# A minibinder against glycine cleavage system H protein

The binder covers a mixed surface on the glycine cleavage system H protein from Lachnospiraceae. Strands present acidic side chains beside valine and methionine, a loop carries adjacent lysines, and a helix contributes nonpolar residues and another lysine.

Target sequence: MSERLYSNKHTWVLQDGDYATIGITDFLQEKLGAIMFINLPEVGEKLIVGKQFGDIESKKTVMDLEAPINGDVVEVNDELDDEPDMINEAPYDSWFIKVKIDSIPDDLLNEDEYQKKISQPWMQNH

Starting binder, 76 residues: EEEFEELNEEDLTEEQREFRRQRRLYLMLRRLYKRLGAPESAQRRLESNYRRFLEENRDIREELFEMIMNEDEEEQ

Predicted complex (target, then binder):
Amino acid sequence: MSERLYSNKHTWVLQDGDYATIGITDFLQEKLGAIMFINLPEVGEKLIVGKQFGDIESKKTVMDLEAPINGDVVEVNDELDDEPDMINEAPYDSWFIKVKIDSIPDDLLNEDEYQKKISQPWMQNH
Amino acid sequence: EEEFEELNEEDLTEEQREFRRQRRLYLMLRRLYKRLGAPESAQRRLESNYRRFLEENRDIREELFEMIMNEDEEEQ
Repeated sequence: MSERLYSNKHTWVLQDGDYATIGITDFLQEKLGAIMFINLPEVGEKLIVGKQFGDIESKKTVMDLEAPINGDVVEVNDELDDEPDMINEAPYDSWFIKVKIDSIPDDLLNEDEYQKKISQPWMQNH
Repeated sequence: EEEFEELNEEDLTEEQREFRRQRRLYLMLRRLYKRLGAPESAQRRLESNYRRFLEENRDIREELFEMIMNEDEEEQ
């Protein structure tokens, strides 16, 4: 199992061979608050970096989920339909989708880079 | 209720406040339809209207999201 990478939009990516799982970070779920709904793509849909692949709804707002990698959706975590609060409880175990990787952009952050980014909130979380 | 304590209403534009009021009404209707057992077709219609409302207000949702991400950071 490789190390997680992070996008500037607070998604994480965990690569395992030709596949990756994707979710949102602990930082983002805490900002969003209690999560009520998640809308995810269907198997066979294509992810394009920077394009919306779904959305997540909390009591505070609804946020669009932007794809952190290019690829094809091969699995969707159906447990989140019934228990979306798992995302608040264990964000790194609560993967959203599994993707057959086409490409991973070179601007994803490693853990240290991501932690530095979120520790400077006035400049880097936009 | 907690949503409004997280965001100061006086810091919001009138459009942002109106969006939050309308969303709250949708959330109340979604809960009410489930609680009263409204027909599935009525629940699907309500969801469709809610999704359209969200799409029509994408820019406002993005503005509110940015405020959420920035406001809580200063308290730490």

The binder approaches with two helices and their flanking loops. Its arginines face the target's Asp55, Glu57 and Asp64, its N-terminal loop lies by the target's Lys59 and Lys60, and the end of its second helix covers the target's Leu28, Lys31 and Met63. All structures and outcomes here are computed, and none has been tested by experiment. Each candidate is made from the running best and compared with it.

## Arg20 to Tyr

Predicted binding is stronger when Arg20, in the binder's first helix, becomes Tyr. The arginine has no lasting partner, whereas the tyrosine forms a hydrogen bond to the backbone of the target's Lys60. A rigid ring may place a polar group more reliably than a flexible arginine, and removing positive charge near the target's lysines may also help. The substitution is carried forward.

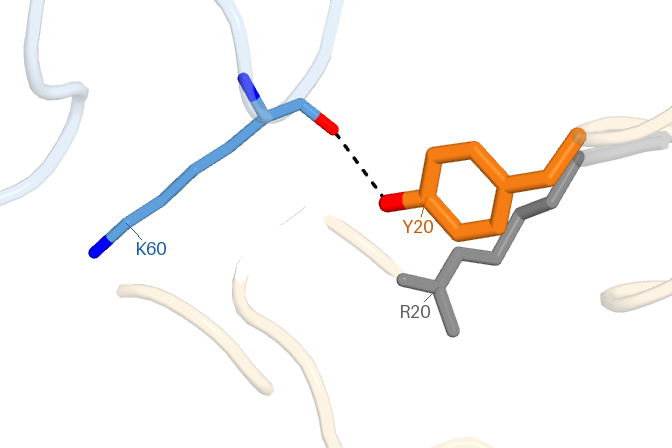
Arg20 to Tyr beside the target's Lys60, with the old side chain in gray, the new one in orange and the target in blue. Only one of the repeated predictions is pictured each time, with dashes for its possible hydrogen bonds; a bond that most other predictions lack is treated as absent in the text.

## Glu5 to Gly

Changing Glu5 to Gly in the N-terminal loop is predicted to be beneficial. The glutamate only grazes the target's Lys59, and the glycine lies just as lightly against the target's Lys59 and Lys60. These contacts do not explain the gain, although glycine's backbone freedom may let the loop settle more easily. This candidate becomes the running best.

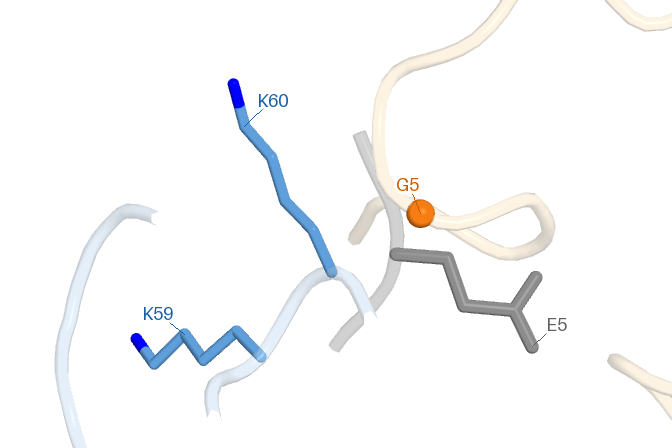
Glu5 to Gly, with the target's Lys59 and Lys60.

## Phe65 to Leu

The substitution of Phe65 to Leu, in the second helix, is computed to be favorable. The ring rests against the target's Leu28 and Met63, and leucine retains only the methionine contact. A smaller nonpolar side chain may fit this space more comfortably even though it touches less of the target. Leu65 is kept.

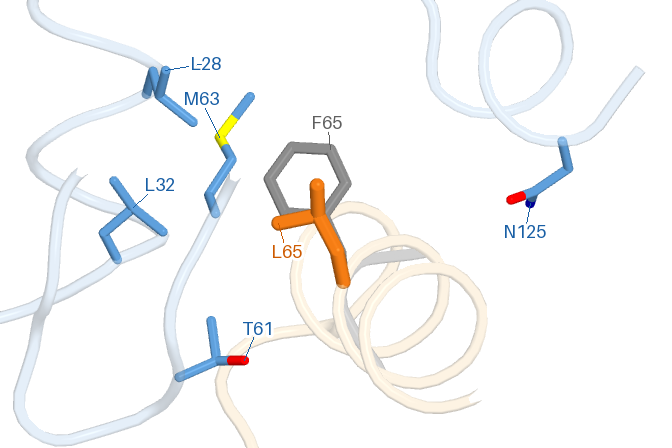
Phe65 to Leu among target residues including Leu28, Leu32 and Met63.

## Gly5 to Ile, Glu6 to Tyr, Leu54 to Met and Ile68 to Met

This candidate combines Gly5 to Ile and Glu6 to Tyr in the N-terminal loop with Leu54 to Met and Ile68 to Met in the second helix, and its predicted affinity is far lower. Ile5 gains a backbone-to-backbone hydrogen bond with the target's Lys60, while Tyr6 stays against that lysine but loses the salt bridge. Met54 leaves the target's Val62 and merely brushes its Asp64. Met68 adds a contact with the target's Leu32.

The binder also shifts. Its Arg23 and Leu27 move onto the target's Val62, and Arg23 gives up its bonds to the target's Glu57, Ser58 and Lys59. The lost polar interactions plausibly outweigh the additions, but no single substitution can be blamed. None is kept.

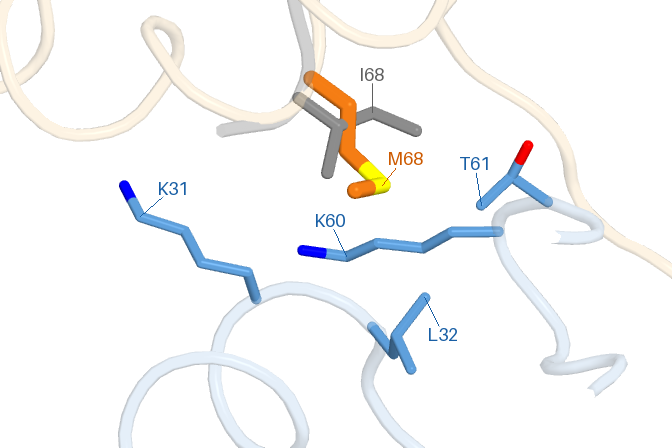
Ile68 to Met, with the target's Lys31, Leu32, Lys60 and Thr61.

## Glu74 to Asp

Shortening Glu74 to Asp in the C-terminal loop is predicted to be neutral. Neither side chain has a persistent contact with the target, and the charge is the same. The running best retains Glu74.

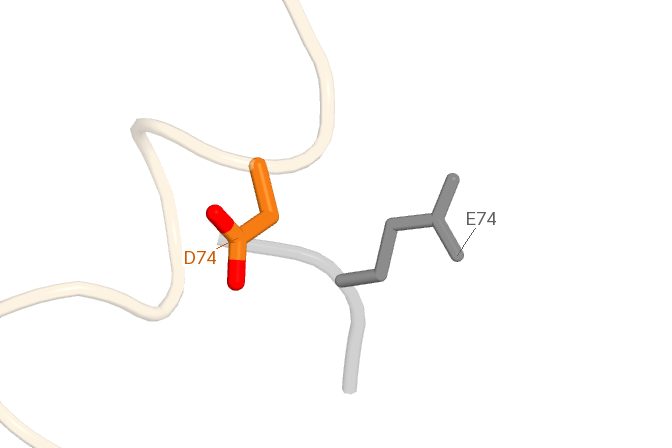
Glu74 to Asp, with the old binder laid onto the new pose and no target residue near enough to draw.

## Leu64 to Ile

With Leu64 changed to Ile in the second helix, predicted binding is about the same. Leucine makes no consistent contact, and its isomer only skims the target's Thr61, which suggests a position at the margin of the interface. Leu64 stays.

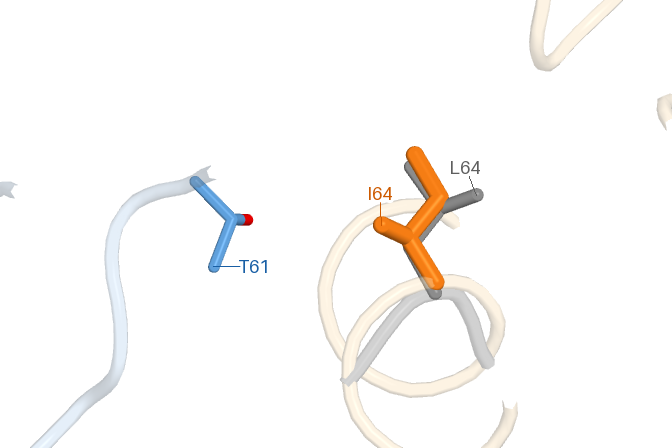
Leu64 to Ile near the target's Thr61.

## Ile68 to Val

Trimming Ile68 to Val, late in the second helix, makes predicted binding weaker. Isoleucine spans the target's Lys31, Lys60 and Thr61, but valine reaches only Lys60. The binder's Met69 also loses contact with the target's His10, and its Glu71 loses a backbone hydrogen bond to the target's Lys31. Lysine stems offer nonpolar surface, and valine, a carbon smaller, seems too short to bridge them. The substitution is dropped.

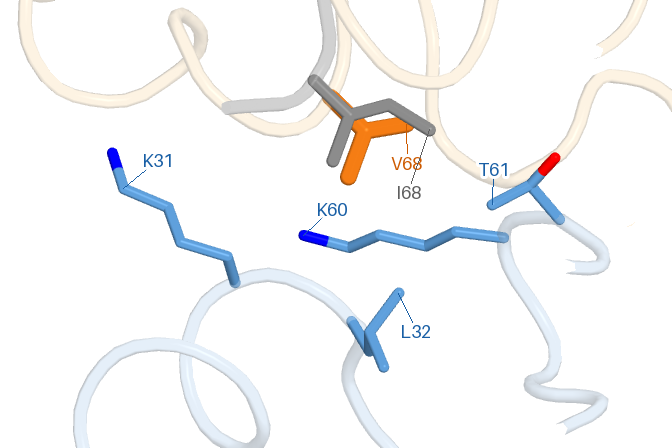
Ile68 to Val, with the target's Lys31, Leu32, Lys60 and Thr61.

## Glu1 to Pro, Arg30 to His, Arg58 to Glu and Leu65 to Gly

Together, Glu1 to Pro at the N terminus, Arg30 to His in the first helix, and Arg58 to Glu and Leu65 to Gly in the second give a candidate far less likely to bind, by the model. Position 1 engages the target in neither form. His30 lies against the target's Phe37 but lacks the arginine's salt bridge to the target's Glu57. Arg58 bonds to the target's Gln52 and pairs with its Asp64, whereas Glu58 puts a negative charge beside that aspartate. Gly65 gives up most of the contact with the target's Met63.

The pose moves, and the binder's Arg51 gains a salt bridge to the target's Glu57. Charge repulsion, lost packing and glycine's poor fit to a helix could all contribute, in unknown shares. The running best is unchanged.

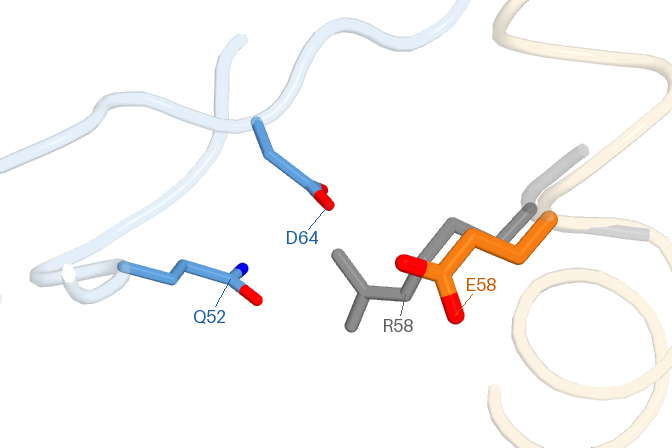
Arg58 to Glu, with the target's Gln52 and Asp64.

## Leu27 to Asn

Leu27 to Asn, in the first helix, is predicted to be deleterious. Both residues make only glancing contact with the target's Glu57, so the contacts offer no explanation. Asparagine favors helices less than leucine does, and the cost may arise within the binder. Leu27 is retained.

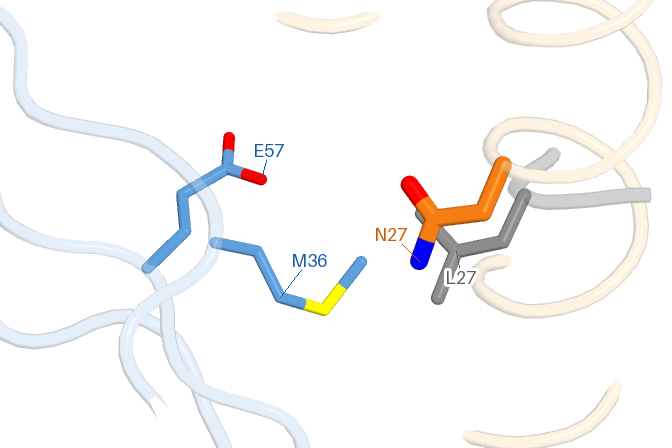
Leu27 to Asn near the target's Met36 and Glu57.

## Arg61 to Leu

Predicted affinity is essentially unchanged by Arg61 to Leu in the second helix. The arginine bonds to the backbone of the target's Val62 and forms a salt bridge with its Asp64, while leucine only brushes the target's Thr61 and Val62. The loss may be tolerated because the binder's Arg58 also pairs with that aspartate: an attractive contact is not always a necessary one. The running best keeps Arg61.

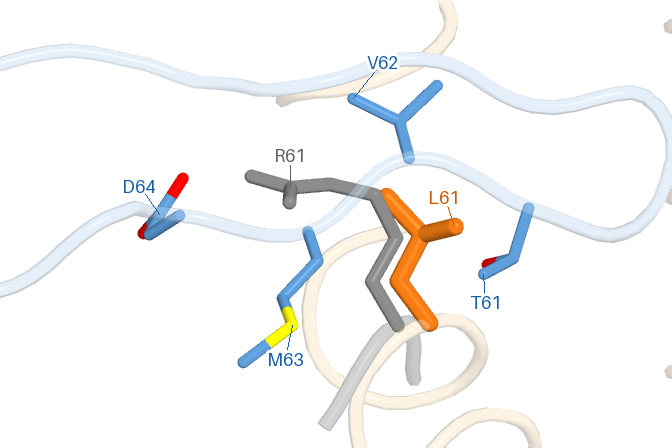
Arg61 to Leu beside the target's Thr61, Val62, Met63 and Asp64.

## Arg30 to Met

Changing Arg30 to Met in the first helix is computed to be unfavorable. The salt bridge with the target's Glu57 disappears, and methionine finds no stable contact in its place. Since methionine is also long and flexible, the missing charge is the likely cause. Arg30 remains.

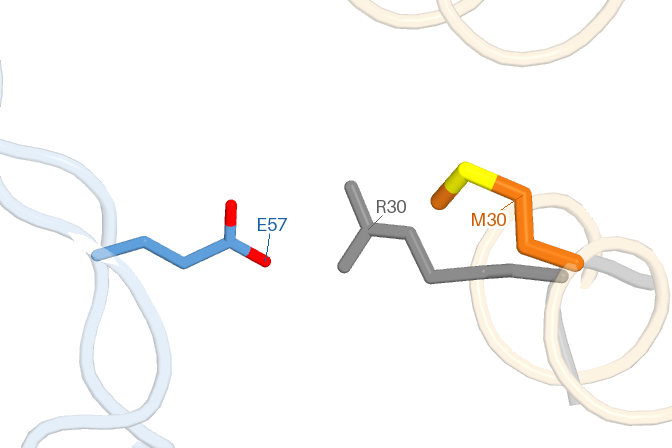
Arg30 to Met, with the target's Glu57.

## Asn70 to Glu

At the end of the second helix, Asn70 to Glu leaves the candidate about as likely to bind, by the model. A faint contact with the target's Gln124 and Asn125 gives way to a faint one with its Met123, and the new charge forms no salt bridge. The substitution is not adopted.

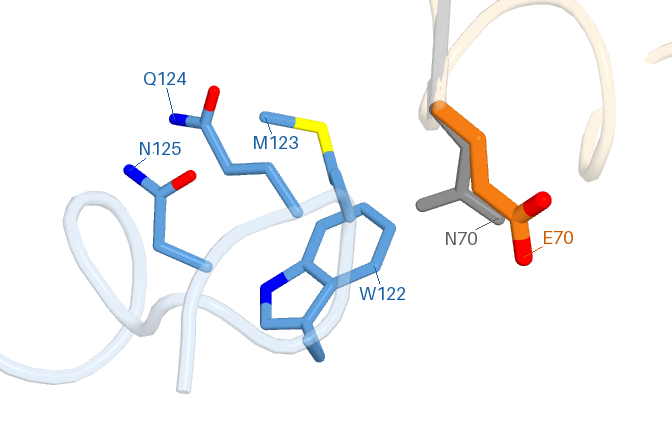
Asn70 to Glu near the target's Trp122, Met123, Gln124 and Asn125.

## Arg23 to His

Predicted binding is weaker with Arg23 changed to His in the first helix. On the target, the arginine pairs with Glu57, bonds to the backbone of Ser58 and Lys59, and lies against Thr61. Histidine, shorter and mostly uncharged, keeps only the Ser58 and Thr61 contacts.

The effects spread: the binder's Glu6 loses its packing against the target's Lys60, and the binder's Tyr20 and Tyr50 lose their hydrogen bonds to the target's Lys60 and Glu57, respectively. Arg23 appears to organize its neighborhood, and it is retained.

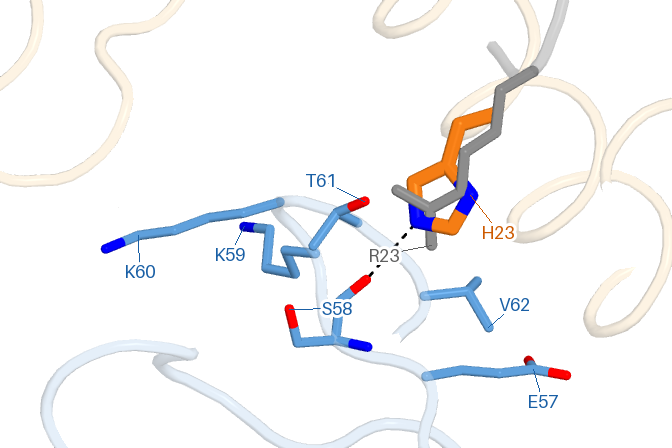
Arg23 to His, with the target's segment from Glu57 to Val62.

## Arg23 to Lys

Arg23 to Lys, at the same helical position, gives a much lower predicted affinity. Lysine preserves the contacts with the target's Glu57, Ser58 and Thr61, but misses the backbone of the target's Lys59. Positive charge alone seems insufficient. Arginine's broad guanidinium group can donate hydrogen bonds in several directions, and neither replacement reproduces its pattern. The contacts do not explain why lysine fares worse than histidine. Arg23 again stays.

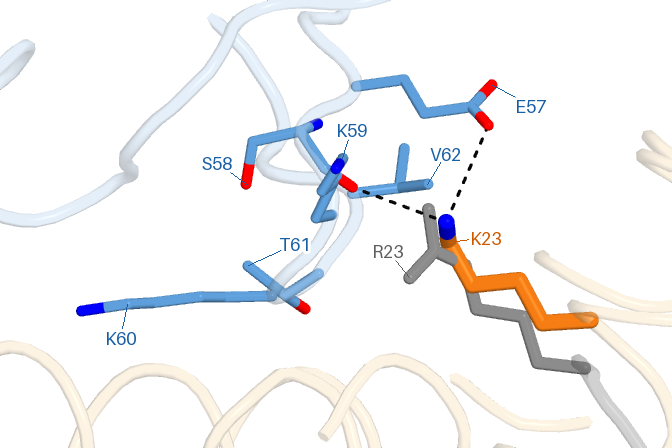
Arg23 to Lys, with the target's segment from Glu57 to Val62.

## Phe19 to Trp, Met69 to Leu, Glu71 to Gln and Glu73 to Pro

This candidate joins Phe19 to Trp in the first helix, Met69 to Leu in the second, and Glu71 to Gln and Glu73 to Pro in the C-terminal loop, and predicted binding is stronger. Positions 19 and 73 previously lack a regular partner; now Trp19 grazes the target's Thr61 and Val62, and Pro73 sits against its Trp122. Leu69 keeps the methionine's packing with the target's Lys31, but loses a backbone hydrogen bond to it and the contacts with the target's His10, Phe27 and Leu28. Gln71 retains its own backbone bond to that lysine while giving up a salt bridge to the target's Lys60.

Proline often sits well on an aromatic ring, which may offset the losses, but no substitution here is tested alone. All four are carried forward.

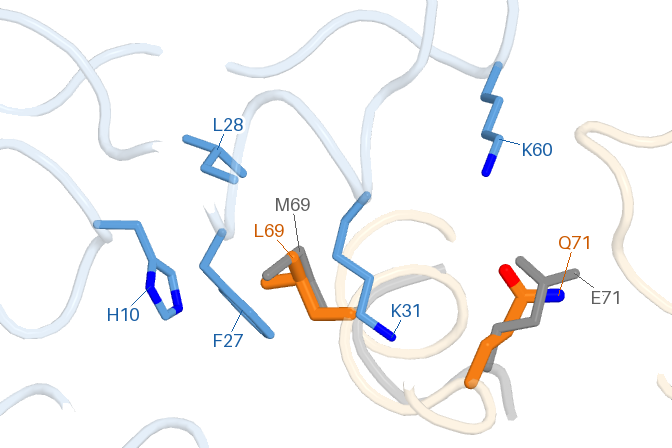
Met69 to Leu and Glu71 to Gln, with the target's His10, Phe27, Leu28, Lys31 and Lys60.

## Leu54 to Ile, Leu69 to Tyr, Asn70 to Val and Pro73 to Leu

Combining Leu54 to Ile, Leu69 to Tyr and Asn70 to Val in the second helix with Pro73 to Leu in the following loop is predicted to be strongly deleterious. In the running best, Leu54, Leu69 and Pro73 meet the target's Val62, Lys31 and Trp122, respectively, and Asn70 lightly touches that tryptophan. The candidate cannot be placed reliably on the target, so there are no new contacts to interpret. Beta-branched residues in the helix or crowding by tyrosine are possible causes. The set is discarded.

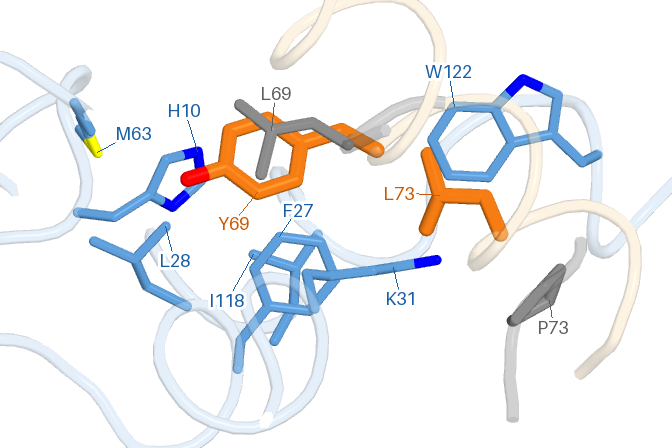
Leu69 to Tyr and Pro73 to Leu, laid onto the earlier design's pose, with target residues including Leu28, Lys31 and Trp122.

## The resulting design

The overall best design carries Glu5 to Gly, Phe19 to Trp, Arg20 to Tyr, Phe65 to Leu, Met69 to Leu, Glu71 to Gln and Glu73 to Pro. Its predicted binding is far stronger than that of the start, and its interface is modelled with confidence.

Final sequence: EEEFGELNEEDLTEEQREWYRQRRLYLMLRRLYKRLGAPESAQRRLESNYRRFLEENRDIREELLEMILNQDPEEQ

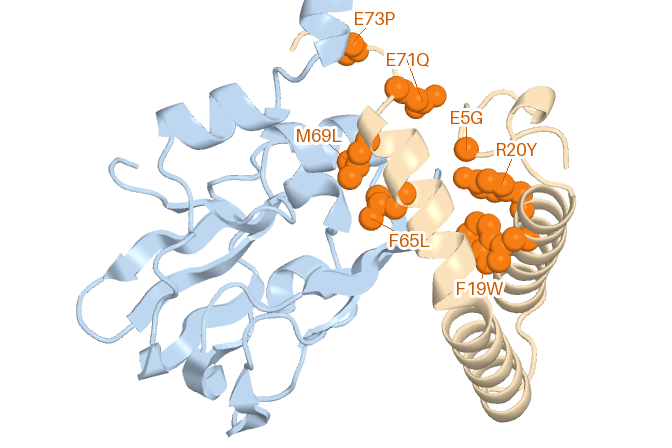
The whole final complex, with the target in pale blue, the binder in pale orange and side chains that differ from the start as orange spheres.

## What this target wants from a binder

The predictions favor arginines facing the target's acidic strands. The clearest case is the binder's Arg23, which ties the target's Glu57 to the neighboring backbone, supported by the binder's Arg30 at the same glutamate. The binder's Tyr50, Arg51 and Arg58 meet the target's Glu57, Asp55 and Asp64, respectively, though none is tested alone. At the target's lysine loop, the favored binder has Tyr20 bonding to the backbone and Gly5 nearby, and retains the salt bridge from its Glu6.

Nonpolar positions appear to depend on fit. The predictions prefer leucine to phenylalanine at binder position 65, against the target's Met63, and isoleucine to valine at 68, between the target's Lys31 and Lys60. The binder's Leu54 covers the target's Val62, while its Trp19, Leu69, Gln71 and Pro73 are supported only as a group. Binder positions 61, 64, 70 and 74 tolerate the substitutions tried.

Within the binder, the predictions argue against replacing Arg23, even with lysine, removing the charge at 30, shortening Ile68 or placing asparagine at 27. With less certainty, because the evidence comes from combined substitutions, they also discourage an acidic side chain beside the target's Asp64 and glycine at binder position 65.